Engineer: The target is a bacterial carboxypeptidase regulatory-like domain-containing protein.

Target sequence: MNKLLFAVVFASFLASACSSGGPVNYPVAGEVILDGKPVGNKDDAVIRFETTDNKGNTSESFVVEGKYLVKLTEGNYKVSLTWSKKTGKILKTKIAGPGQESEEIIQMIPVKYGAQSTLKRDISAKNLRHDFDLKSK

Starting nanobody, numbered sequentially along the chain: QVQLVETGGGLVQPGGSLKLSCAASGSIFKNYKMGWYRQAPGKQRELVATMTSYGLIKSEDSVKGRFTISRDNAKNTVYLQMNSLKPEDTAVYYCNAIVEGVIWISYWGQGTQVTVSS

Analyst: All structures and binding outcomes here are predictions, with no experiment behind them.

Engineer: What does serine in place of Thr52 do in the binder's CDR2?

Analyst: It comes out behind in the prediction. Thr52 hydrogen-bonds to target Glu60, and with serine no reliable binding pose emerges. Serine keeps the hydroxyl, so threonine's methyl group may help orient it. The starting design remains the incumbent.

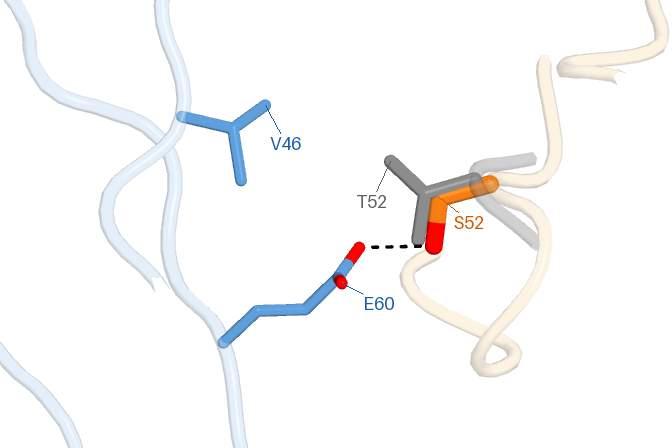
Serine (orange) in place of Thr52 (gray), with target Val46 and Glu60 in blue. Throughout, dashed lines are the polar contacts of just the one model drawn; the text follows the consensus of the predictions, so the two can differ.

Engineer: And arginine in place of Trp104, in CDR3?

Analyst: That is predicted to destabilize the complex greatly. Trp104 rests against target Thr82, Ile105 and Gln107, and its backbone hydrogen-bonds to that of Ile105. The arginine design cannot be placed with confidence. A flexible, charged chain probably covers this strand surface less well than a broad ring.

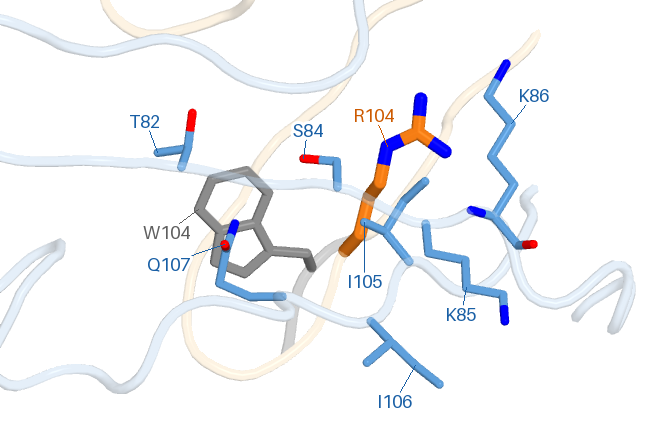
Arginine in place of Trp104, laid onto the incumbent's pose, near target Thr82, Ile105 and Gln107.

Engineer: How about glutamate in place of Tyr54, in CDR2?

Analyst: It is a far poorer predicted binder. Tyr54 lies against target Arg48, Thr58 and Glu60, while the new design's pose is uncertain. Glutamate could in principle pair with Arg48, but losing the ring and bringing negative charge near Glu60 may outweigh that.

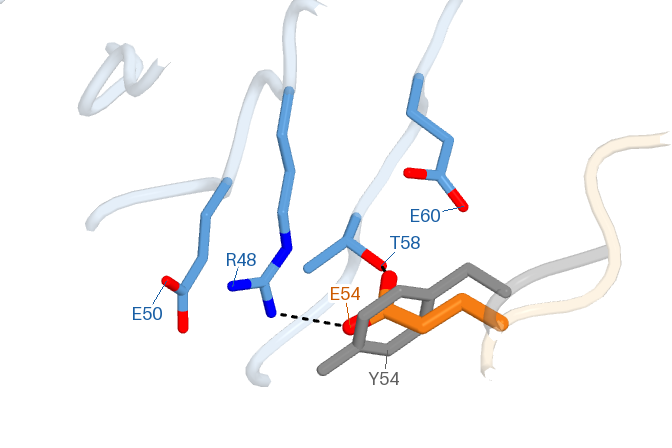
Glutamate in place of Tyr54, with target Arg48, Glu50, Thr58 and Glu60.

Engineer: What happens with tyrosine in place of Trp104?

Analyst: The predicted effect is strongly negative. No dependable pose shows tyrosine taking over the packing against target Thr82, Ile105 and Gln107. Being aromatic seems insufficient here, so tryptophan's size and shape probably matter.

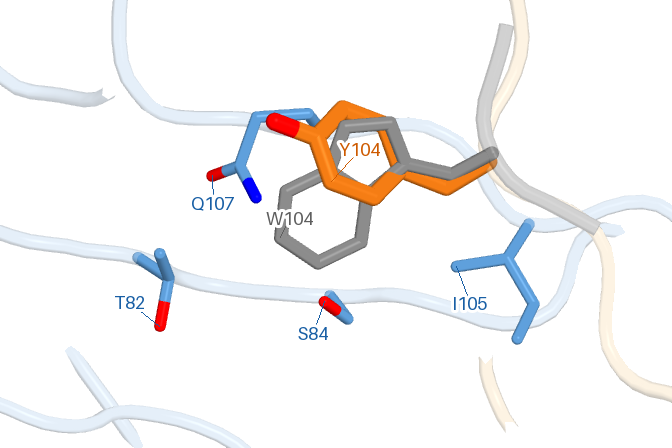
Tyrosine in place of Trp104, beside target Thr82, Ile105 and Gln107.

Engineer: And tyrosine in place of Leu56, in CDR2?

Analyst: It is computed to be highly unfavorable. Leu56 touches the target strand at Glu60, Ser61 and Phe62. Tyrosine's contacts are unresolved, but its long, rigid ring may not fit there.

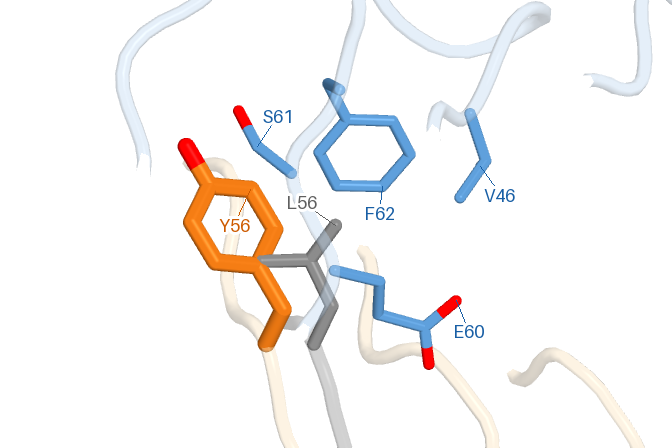
Tyrosine in place of Leu56, with target Glu60, Ser61 and Phe62.

Engineer: How does tryptophan in place of Tyr54 fare?

Analyst: It falls far behind in the prediction and yields no trustworthy pose. The surface formed by target Arg48, Thr58 and Glu60 accommodates tyrosine's single ring, and a fused pair may be too wide.

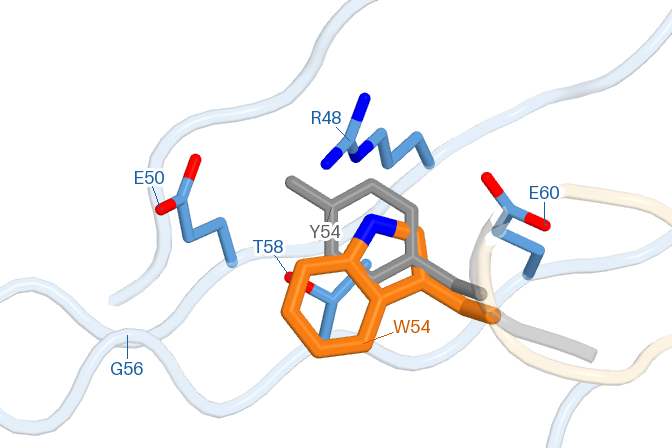
Tryptophan in place of Tyr54, near target Arg48, Thr58 and Glu60.

Engineer: What about phenylalanine in place of Tyr54?

Analyst: The prediction is essentially unchanged. Phenylalanine keeps the contacts with target Arg48, Thr58 and Glu60, suggesting that the ring matters more than the hydroxyl. Elsewhere, binder Trp108 gains a hydrogen bond to target Glu103, with no net benefit. The incumbent keeps Tyr54.

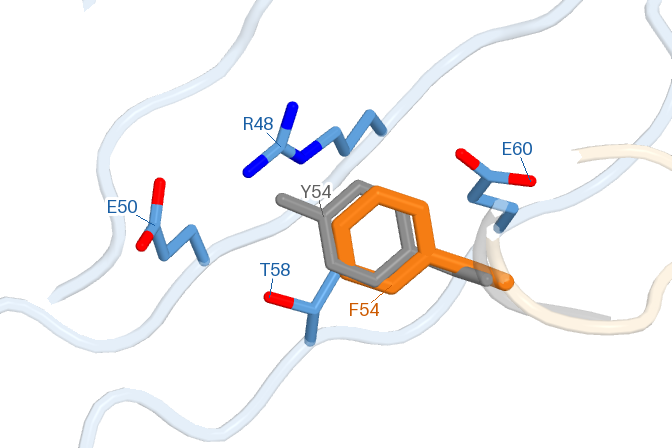
Phenylalanine in place of Tyr54, with target Arg48, Thr58 and Glu60.

Engineer: What does histidine in place of Ile105 do in the binder's CDR3?

Analyst: It makes a much poorer predicted binder. The isoleucine has a hydrophobic contact with target Leu91, and the histidine design finds no convincing pose. A polar ring is probably a poor partner for that leucine.

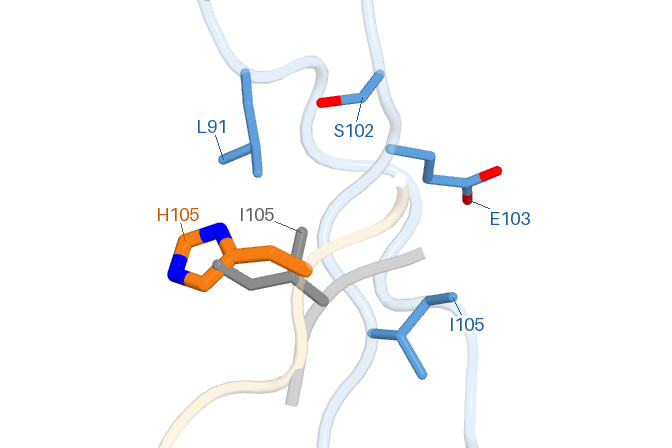
Histidine in place of binder Ile105, near target Leu91, Ser102 and Glu103.

Engineer: And tryptophan in place of Leu56?

Analyst: This substitution is predicted to destabilize the complex severely. Leucine's fit against target Glu60, Ser61 and Phe62 gives way to an uncertain pose. As with tyrosine, bulk is a plausible cause.

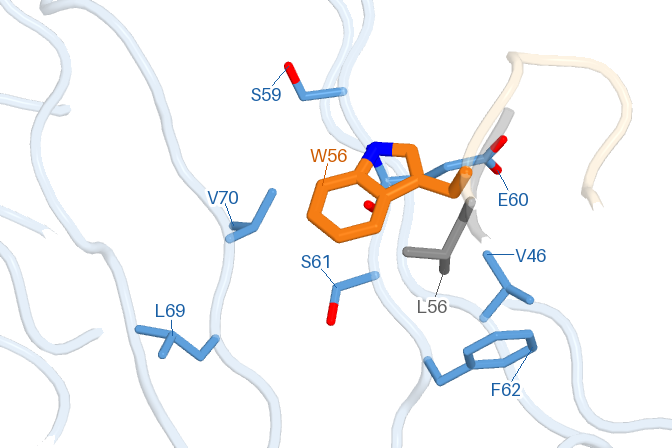
Tryptophan in place of Leu56, with target Val46, Glu60, Ser61 and Phe62.

Engineer: How about proline in place of Val99, in CDR3?

Analyst: The predicted effect is large and negative. Val99 has no consistent target contact and the new pose is unreliable, so contacts don't explain this. Proline restricts the backbone and removes an amide hydrogen, which might distort the loop.

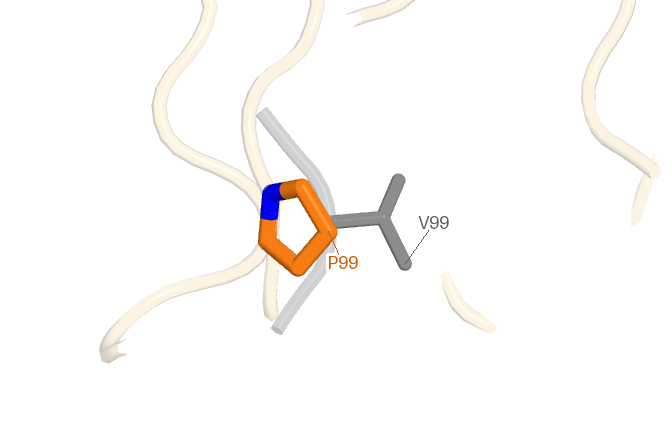
Proline in place of Val99, laid onto the incumbent's pose, with no target residue close enough to draw.

Engineer: What comes of phenylalanine in place of Leu56?

Analyst: It comes out far behind in the prediction, with no clear replacement for leucine's packing on target Glu60, Ser61 and Phe62. Since phenylalanine fares like tyrosine and tryptophan, the trouble is probably the ring rather than any polar group.

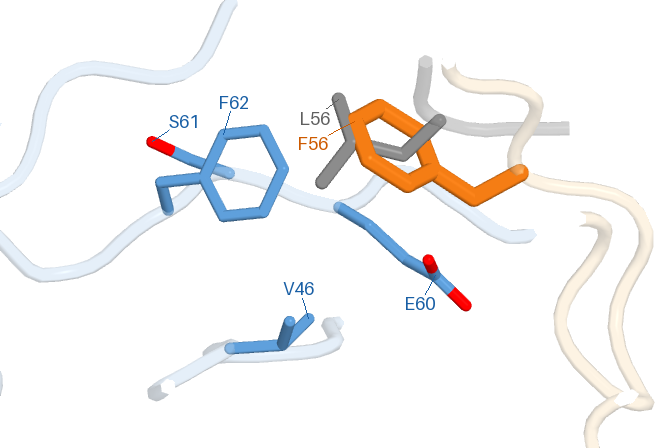
Phenylalanine in place of Leu56, beside target Glu60, Ser61 and Phe62.

Engineer: And leucine in place of the binder's Ile105?

Analyst: That is computed to be unfavorable, though less so than histidine. The pose is too doubtful to say whether the contact with target Leu91 survives. Leucine is similarly hydrophobic, so isoleucine's beta branching, which suits an extended backbone, may matter. The starting design is still the incumbent.

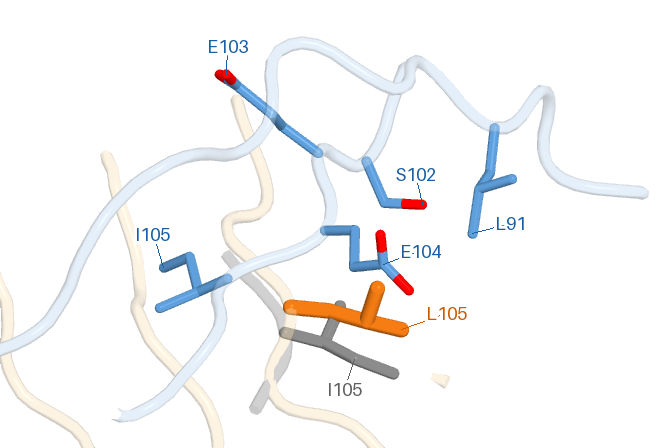
Leucine in place of binder Ile105, with target Leu91, Ser102 and Glu103.

Engineer: What about leucine in place of Ser106, also in CDR3?

Analyst: It is predicted to stabilize the complex and becomes the incumbent. Like serine, leucine pairs its backbone with target Glu103 and touches Glu103 and Ile105, but it probably buries more nonpolar surface. Binder Trp108 also gains a hydrogen bond to target Glu103, though that bond accompanied no gain with phenylalanine at position 54.

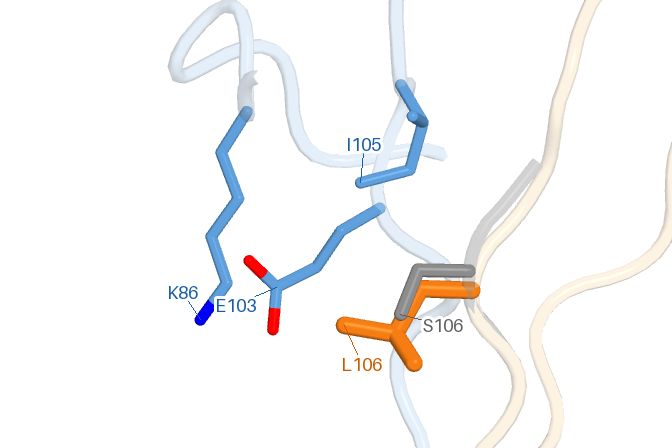
Leucine in place of Ser106, near target Lys86, Glu103 and Ile105.

Engineer: With Leu106 present, what does arginine in place of Trp104 do?

Analyst: It is again a far poorer predicted binder. The incumbent's tryptophan sits against target Ile105 and Gln107, with its backbone bond intact, while arginine leaves the pose unsettled. Leu106 apparently cannot compensate for the lost ring, and Trp104 stays.

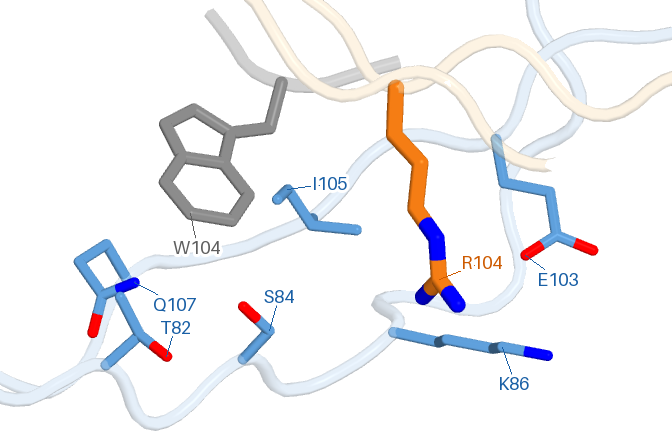
Arginine in place of Trp104, with target Thr82, Ile105 and Gln107.

Engineer: And phenylalanine in place of Tyr32, in CDR1?

Analyst: The predicted effect is positive. Tyr32 has no persistent target contact, whereas phenylalanine meets target Thr82. Without a hydroxyl to keep solvated, the ring may settle more easily against the strand. Phe32 joins Leu106 in the incumbent.

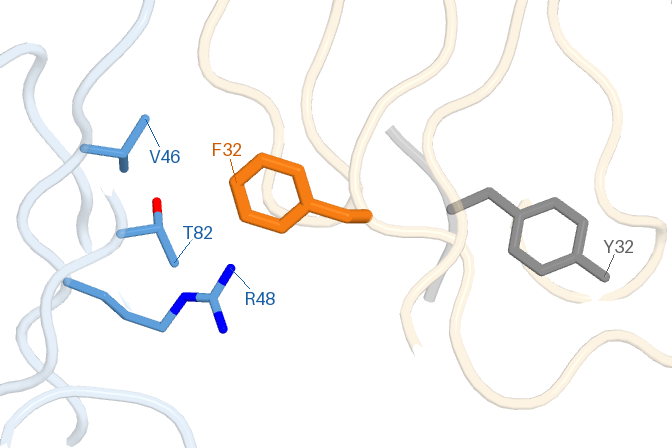
Phenylalanine in place of Tyr32, with target Val46, Arg48 and Thr82.

Engineer: How does threonine in place of Leu56 fare?

Analyst: It comes out ahead in the prediction and is kept. In the incumbent, leucine touches target Val46, Glu60, Ser61 and Phe62. Threonine retains only Glu60 and Phe62 but adds a hydrogen bond to Glu60. Binder Phe32 also reaches target Arg48, while binder Lys33 gains a salt bridge with target Asp43 and contact with Phe62. A smaller, polar residue may let these loops sit closer, consistent with the poor showing of aromatics here.

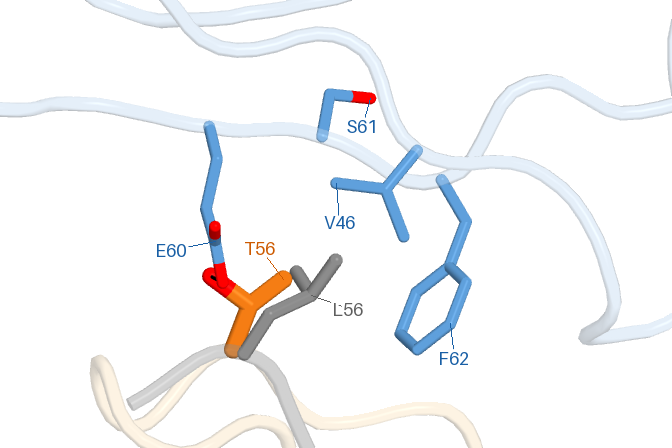
Threonine in place of Leu56, with target Val46, Glu60, Ser61 and Phe62.

Engineer: Which design is best overall?

Analyst: The one combining Phe32, Thr56 and Leu106. It is a far better predicted binder than the start, with a confidently modelled interface.

Its sequence: QVQLVETGGGLVQPGGSLKLSCAASGSIFKNFKMGWYRQAPGKQRELVATMTSYGTIKSEDSVKGRFTISRDNAKNTVYLQMNSLKPEDTAVYYCNAIVEGVIWILYWGQGTQVTVSS

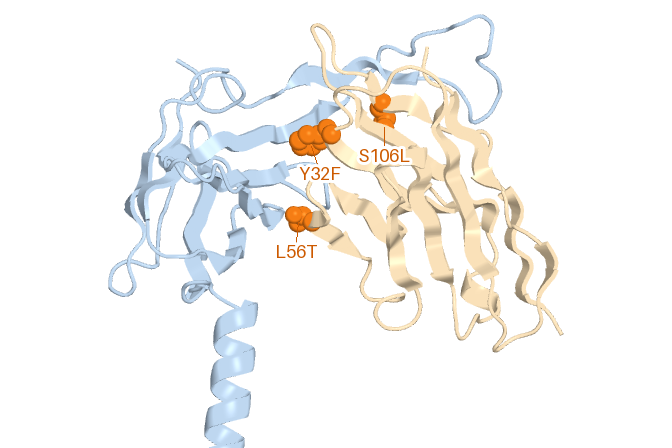
The whole final complex, with the target pale blue, the binder pale orange and the substituted side chains as orange spheres.

Engineer: What does this target want from a binder?

Analyst: The predictions favor an extended stretch in which binder Trp104, Leu106 and Trp108 pair their backbones with target Ile105, Glu103 and Glu101. Along the binder, they prefer tryptophan's broad ring at 104, isoleucine at 105 against target Leu91, and hydrophobic leucine at 106.

In CDR1 and CDR2, they favor phenylalanine at 32 against target Val46, Arg48 and Thr82, and tyrosine or phenylalanine at 54. Threonines at 52 and 56 both hydrogen-bond to target Glu60, while Lys33 pairs with target Asp43.

They disfavor aromatics at binder position 56, glutamate or tryptophan at 54, proline at 99, arginine or tyrosine at 104, and histidine at 105. Even serine at 52 and leucine at 105 carry a predicted cost, suggesting that side-chain shape matters alongside chemical class.